# Nanobody design against a Mesorhizobium XRE family transcriptional regulator

Target, an XRE family regulator from an unclassified Mesorhizobium (possibly one domain): MQSTDIIDTVNAVLRSTRTRQRELAEFCRVTQGHVSKVLSRKVPPSAGLEADLADWLVKADSTATASGSELEEAMSRLRNAPEEHRMHILHILNNLSALV

Starting nanobody (numbered sequentially, not by an antibody scheme): QVQLVETGGGLVQAGGSLRLSCVASGGSSSNAPMGWFRQAPGKERDFVAGILERLQLLYYQDSVKGRFTISRDNAKNTVYLQMNSLKPEDTAVYYCKALVRDEGNPDAFYPVWGRGTLVTVSS

Predicted structure:
Amino acid sequence: MQSTDIIDTVNAVLRSTRTRQRELAEFCRVTQGHVSKVLSRKVPPSAGLEADLADWLVKADSTATASGSELEEAMSRLRNAPEEHRMHILHILNNLSALV
Amino acid sequence: QVQLVETGGGLVQAGGSLRLSCVASGGSSSNAPMGWFRQAPGKERDFVAGILERLQLLYYQDSVKGRFTISRDNAKNTVYLQMNSLKPEDTAVYYCKALVRDEGNPDAFYPVWGRGTLVTVSS
Repeated sequence: MQSTDIIDTVNAVLRSTRTRQRELAEFCRVTQGHVSKVLSRKVPPSAGLEADLADWLVKADSTATASGSELEEAMSRLRNAPEEHRMHILHILNNLSALV
Repeated sequence: QVQLVETGGGLVQAGGSLRLSCVASGGSSSNAPMGWFRQAPGKERDFVAGILERLQLLYYQDSVKGRFTISRDNAKNTVYLQMNSLKPEDTAVYYCKALVRDEGNPDAFYPVWGRGTLVTVSS
């Protein structure tokens, strides 16, 4: 598990979630210009902003969970398909897995 | 309703170690605590460390990086803070925090704080 400081972590999560700095600034109730300076390490974050960044990270993490849960739910529905469809579903899944 | 209880605080000499625990209970889910904050006398409550389970990231305030380690035991619904190489400036009340999904608006979250555990580092 990677260990970084909070600024590096926020930058990594913004990139991976494709979130714009303006959206982060709105969440933290500061200007986009201020967020930009903080994320580029031109100014240090206040204690209040650090707390907001930590909260944002948790909310971003929960969204990643929702995406993973959707796949798990889809797989569960396929596993529970009626028996008369199971061979057909397995054929489809095998074809999809070959696209790795 | 979610409740958070911190344990493990106490008095320790500089250079020593302590391990804090935060147990989450109540509510309908295992919403694990998200991280640790601390408040020294006369100062604002500062972020210390956080953990993102699904993104597989640990993150820290710069001043504690390399000395403190956050970890989680999902079976116990517990978050830990291992504090090594303690310094007098680490003296504070340490709080764990969770964001809990709002029952009335499932797209909203509200913070829940533990009651805190006092850590005193003597010089």

Every structure and binding outcome here was computed rather than measured.

Step 1. L58A/L99R changed two binder leucines. Leu58, in CDR2, lay against the target's Met1 and Ser3, while Leu99, in CDR3, touched its Asp55, Val58 and Lys59. On this prediction, the pair would weaken binding. Ala58 kept its backbone hydrogen bonds and Arg99 formed a salt bridge with target Asp55, but neither Arg99 nor binder Phe109 touched Lys59. The new charge pair apparently did not repay the lost packing.

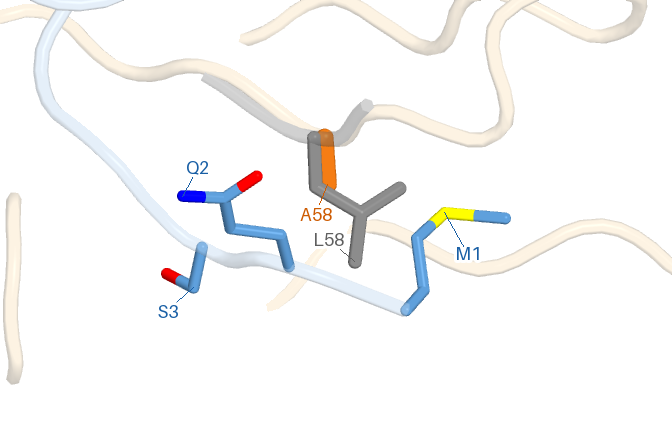
L58A beside target Met1, Gln2 and Ser3, with the old side chain gray, the new one orange and target residues blue. Here and below, any dashes link polar atoms that lie close in one sampled model; the discussion ignores those that don't recur across predictions.

Step 2. L55W/L99F replaced Leu99 and the CDR2 residue Leu55, which packed against target Val13, Asp61 and Ala64 and hydrogen-bonded to Asp61 through its backbone. Next to the incumbent, still the starting design, this variant was predicted to bind worse. It could not be placed reliably. Tryptophan may have been too bulky for position 55, though the two mutations were not separated.

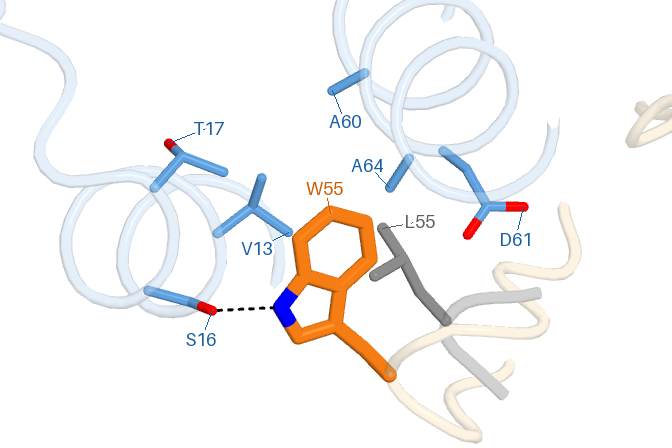
L55W with target Val13, Asp61 and Ala64.

Step 3. R54N/L57N altered CDR2, where Arg54 rested on target Asp61 and made a backbone hydrogen bond to it, and Leu57 touched target Thr9. With both mutations in the binder, predicted affinity fell sharply. No dependable complex emerged. Two short polar side chains may have covered too little of the target.

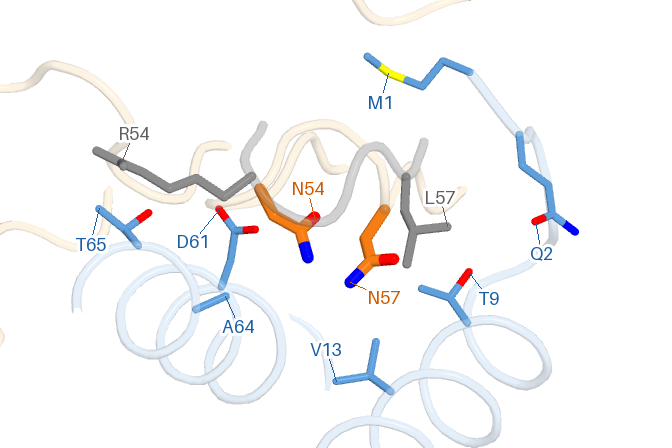
R54N/L57N overlaid on the incumbent's pose, near target Thr9 and Asp61.

Step 4. Y59S/L99Y changed Leu99 together with CDR2's Tyr59, whose ring lay across target Ile6, Thr9, Ala54 and Leu57. The prediction was for much weaker binding. The binding mode became uncertain. Serine could hardly fill the space of a ring over this largely nonpolar patch, although Tyr99 may have contributed too.

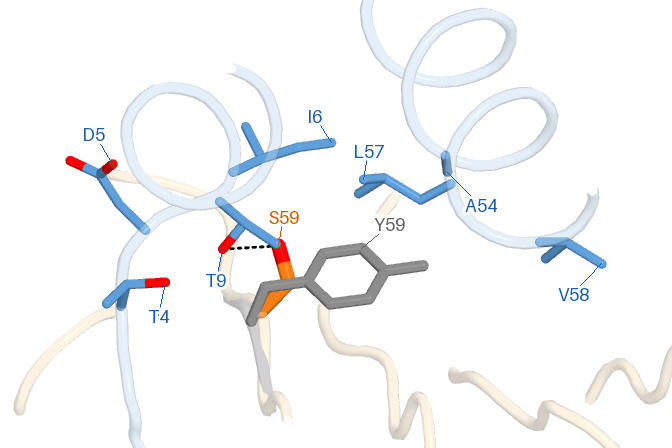
Y59S with target Ile6, Thr9, Ala54 and Leu57.

Step 5. R54T/L55I replaced the two adjacent binder residues whose backbones bonded to target Asp61. Compared with the incumbent, the variant bound far worse in the model. Its position on the target was unresolved. Both new residues branch at the beta carbon, which might have strained this stretch of loop.

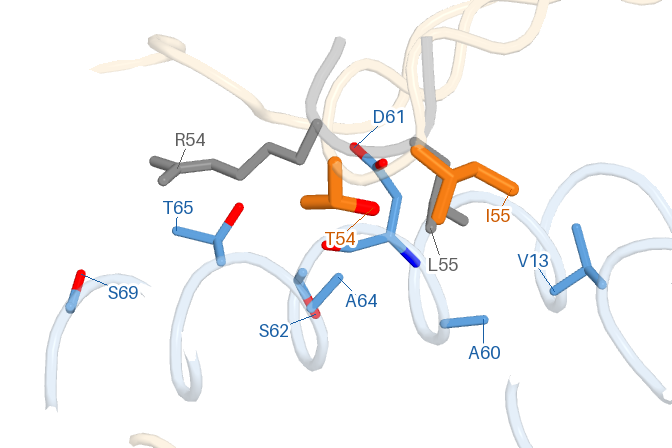
R54T/L55I overlaid on the incumbent's pose, near target Val13, Asp61 and Ala64.

Step 6. L55I alone swapped the leucine contacting target Val13, Asp61 and Ala64 for its isomer. Predicted affinity dropped steeply. There was no trustworthy pose, and this mutation was enough to account for the loss in step 5. Since size and hydrophobicity were preserved, the site probably depended on leucine's shape.

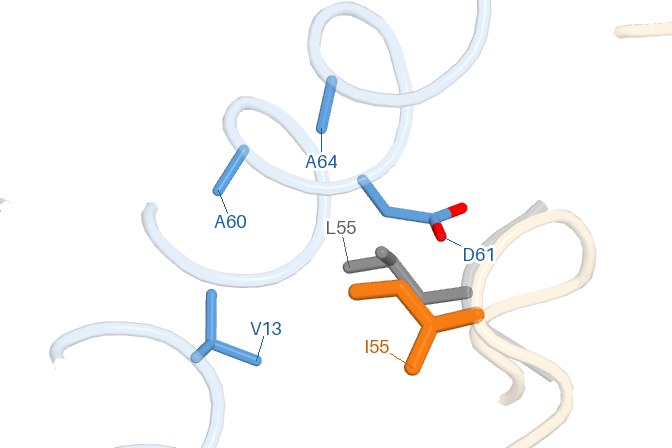
L55I with target Val13, Ala60, Asp61 and Ala64.

Step 7. L52F enlarged a CDR2 leucine seated against target Leu57, Val58 and Asp61. By this prediction, binding would be far weaker. The model found no convincing placement. A rigid ring may not have fitted where the leucine met the target helix.

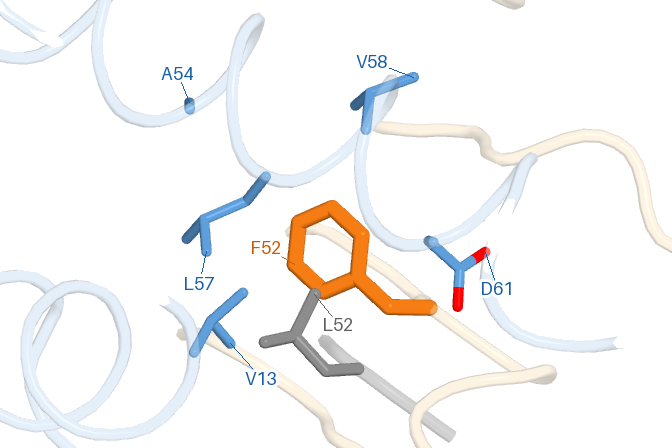
L52F with target Leu57, Val58 and Asp61.

Step 8. L55H/L58T changed binder Leu55, beside target Val13, and binder Leu58, whose backbone paired with target Gln2 and Thr4. Against the incumbent, the variant was predicted to bind much worse. No clear pose was obtained. Given step 6, a flat, polar histidine at 55 was the likelier cause.

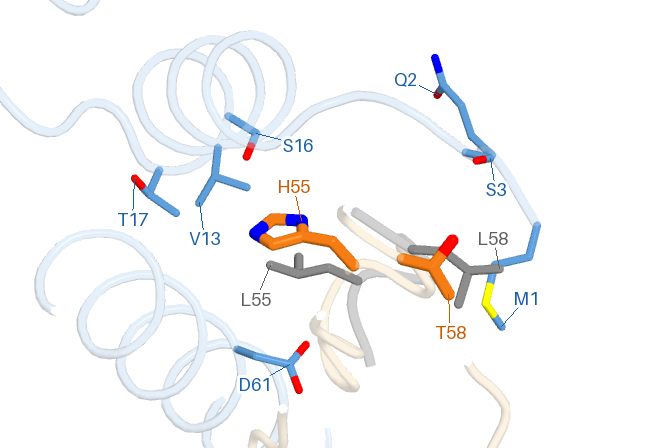
L55H/L58T overlaid on the incumbent's pose, near target Met1, Gln2, Val13 and Asp61.

Step 9. L99K put a positive charge in place of the leucine touching target Asp55, Val58 and Lys59. Computed affinity fell. The pose was too uncertain to read contacts from. Despite the nearby aspartate, lysine may have been a poor cover for Val58, consistent with arginine in step 1.

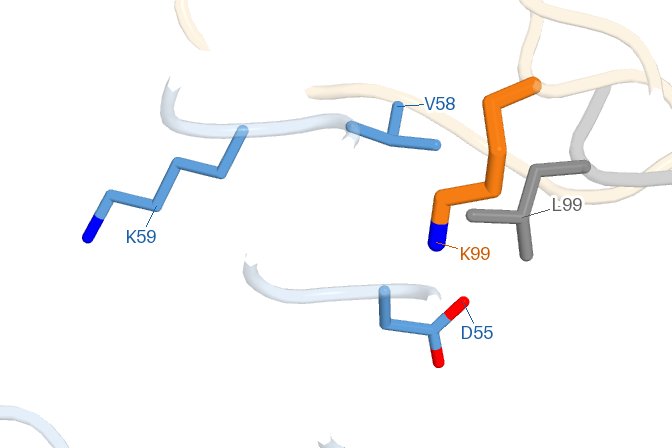
L99K with target Asp55, Val58 and Lys59.

Step 10. L55H/L57Q replaced the binder leucines that met target Val13 and Thr9, respectively. The modelled result was much weaker binding. The variant had no well-defined position on the target. Both mutations put polar groups where hydrocarbon had packed, which plausibly cost the loop its grip.

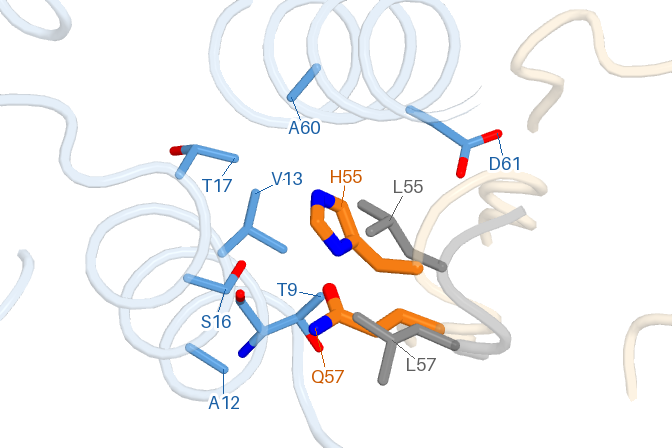
L55H/L57Q overlaid on the incumbent's pose, near target Thr9, Val13 and Asp61.

Step 11. L55H/F109W changed Leu55 and the CDR3 residue Phe109, which leaned on target Lys59. Relative to the incumbent, predicted binding was far worse. The complex was again unresolved. Three large losses now shared His55, pointing to that residue and leaving the effect of Trp109 unknown.

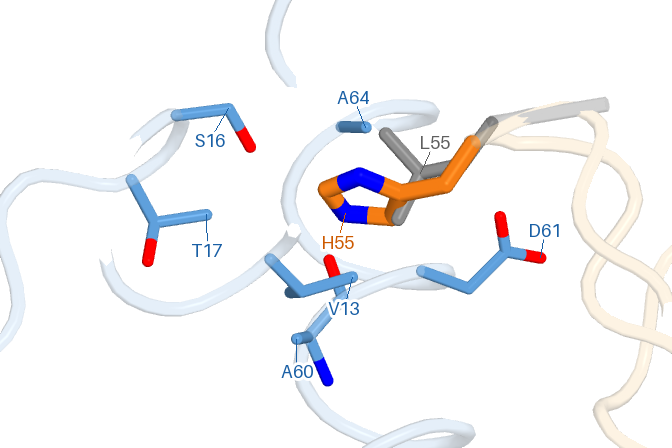
L55H overlaid on the incumbent's pose, near target Val13, Asp61 and Ala64.

Step 12. E53Y replaced a CDR2 glutamate whose only contact was a backbone hydrogen bond to target Asp61. With tyrosine there, predicted affinity rose, and the variant became the incumbent. The backbone bond persisted, while binder Tyr60 gained a contact with target Ser3 and binder Tyr59 lost one with target Ala54. These shifts did not explain the gain, but removing a negative charge near the target's Asp61 and Glu70 may have eased repulsion.

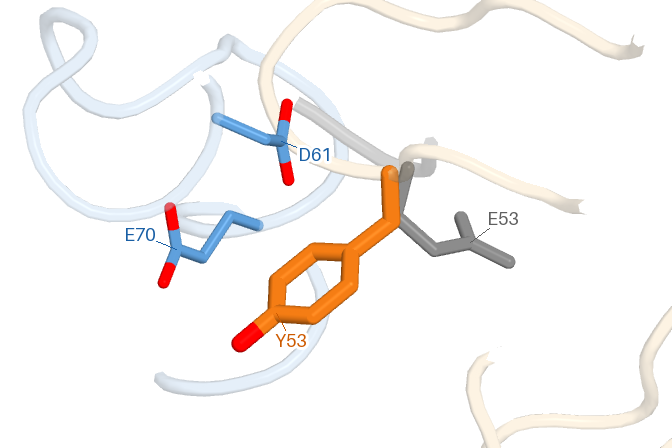
E53Y with target Asp61 and Glu70, the earlier binder overlaid on the variant's pose.

Step 13. Q56R/L58T was made on the E53Y design. There, binder Gln56 only grazed target Ser69, and binder Leu58 touched target Met1 and paired backbones with Thr4. On this prediction, the pair would strengthen binding, and both were carried forward. Arg56 formed a salt bridge with target Glu73, and Thr58 traded the leucine's contacts for a hydrogen bond to the backbone of target Gln2. Either could have helped, as arginine suited the acidic surface and threonine the exposed backbone.

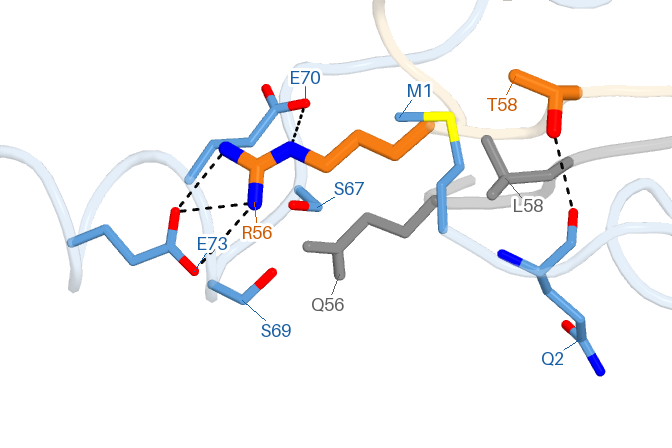
Q56R/L58T with target Met1, Gln2, Ser69 and Glu73.

Step 14. L55R/L99W replaced Leu55, still against target Val13, Asp61 and Ala64, and Leu99, now touching target Asp55 and Val58. Next to the incumbent, this variant was predicted to bind far worse. The nanobody docked differently, with Arg55 against target Phe27 and close to the like-charged Arg29, and Trp99 on target Thr9 and Leu57. Losing Leu55 probably undid the original arrangement.

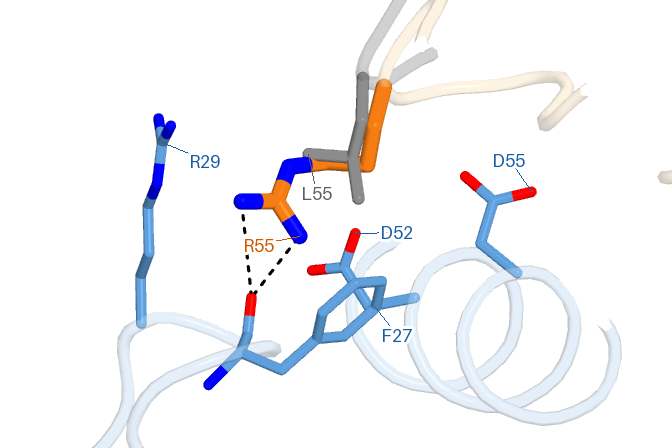
L55R with target Phe27, Arg29 and Asp55, the earlier binder overlaid on the variant's pose.

Step 15. S29I/L99W changed CDR1's Ser29, which had no stable contact, and Leu99, over target Asp55 and Val58. With these in the binder, predicted affinity rose, making a new incumbent. Trp99 packed against target Ala54 and Val58 and hydrogen-bonded to Asp55. Binder Pro33 took over from Met34 at Val58, Tyr59 regained target Ala54, and Lys65 formed a salt bridge with target Asp5. An indole offers both nonpolar surface and a hydrogen-bond donor, so Trp99 was the likelier contributor. Ile29 made no lasting contact, but an indirect effect was not excluded.

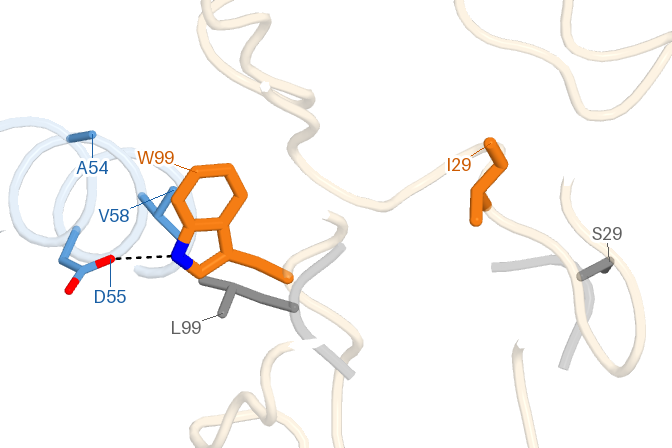
S29I/L99W with target Ala54, Asp55 and Val58, the earlier binder overlaid on the variant's pose.

Step 16. Y59S/F109Y replaced Tyr59, spanning target Ile6, Thr9, Ala54 and Leu57, and Phe109, now against target Val58 and Ser62. The prediction was for weaker binding. Ser59 reached only Ile6 and Thr9, and Tyr109 only Val58. New contacts from binder Leu57 and Thr58 to target Thr9 apparently did not compensate. As in step 4, removing the Tyr59 ring was a likely cost, though it was never tested alone.

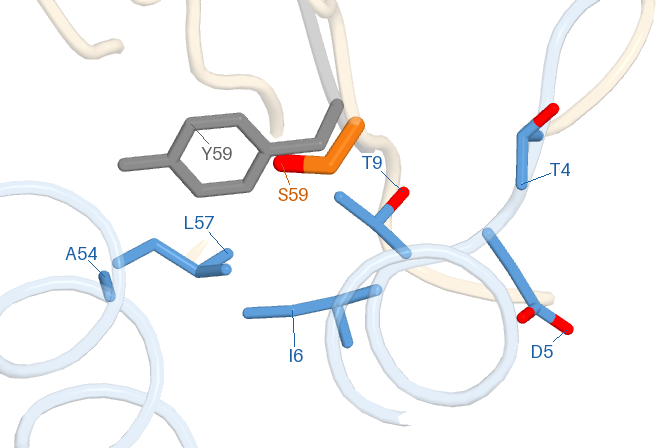
Y59S with target Ile6, Thr9, Ala54 and Leu57.

Step 17. L57E/F109L changed binder Leu57, which just brushed target Thr9 and Val13, and Phe109, on target Val58 and Ser62. Against the incumbent, the variant bound much worse in the model. It adopted another pose, with Leu109 at target Ile6 and Glu50, and Glu57 without a stable partner. Added negative charge near an acidic face, or the missing ring, could have been responsible.

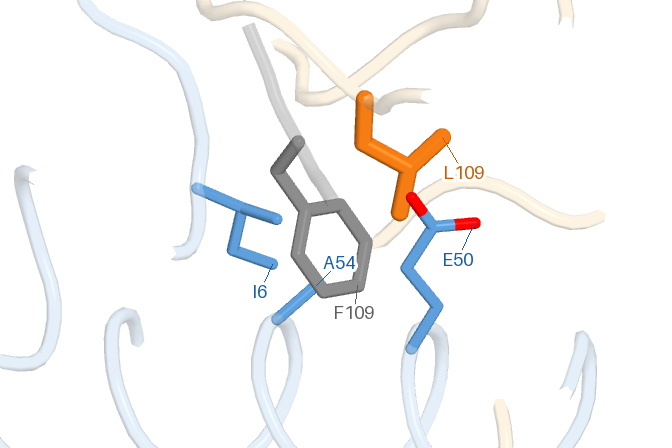
F109L with target Ile6, Glu50 and Ala54, the earlier binder overlaid on the variant's pose.

The best design came from step 15 and carried S29I/E53Y/Q56R/L58T/L99W. It had a confidently modelled interface and was predicted to bind far better than the start.

Final sequence: QVQLVETGGGLVQAGGSLRLSCVASGGSISNAPMGWFRQAPGKERDFVAGILYRLRLTYYQDSVKGRFTISRDNAKNTVYLQMNSLKPEDTAVYYCKAWVRDEGNPDAFYPVWGRGTLVTVSS

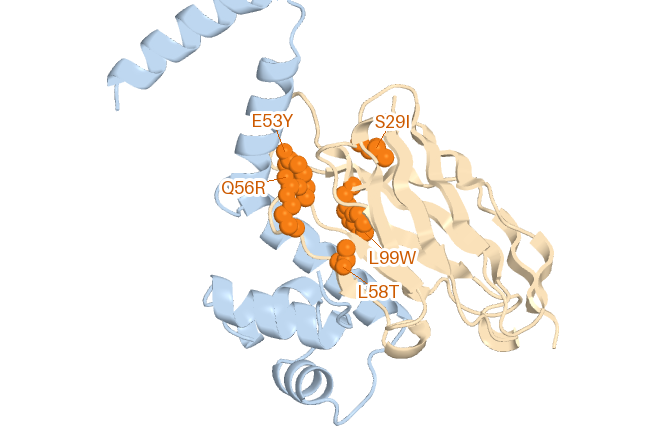
The final complex, with the target pale blue, the binder pale orange and the mutated side chains as orange spheres.

The predictions favored a binder that covered the target's nonpolar helical surface and complemented the acids around it. CDR2 carried much of the interface: Leu52 against target Leu57 and Val58, Leu55 against target Val13 and Ala64, and the Tyr59 ring over target Ile6, Thr9, Ala54 and Leu57. The backbone of binder residues 53 to 55 bonded to target Asp61. In CDR3, Trp99 and Phe109 covered target Val58, while framework Phe37 and Phe47 met target Ala51 and Ile6, respectively.

Around that core, the favored design had basic or hydrogen-bonding side chains facing target acids: Tyr53 and Arg54 at Glu70, Arg56 at Glu73, Lys65 at Asp5, and Lys97 and Trp99 at Asp55.

The predictions argued most clearly against replacing binder Leu55, even with isoleucine, or putting phenylalanine at 52. They also disfavored lysine at 99 and, on evidence from paired mutations only, arginine at 99, serine at 59, and polar or acidic residues at 57.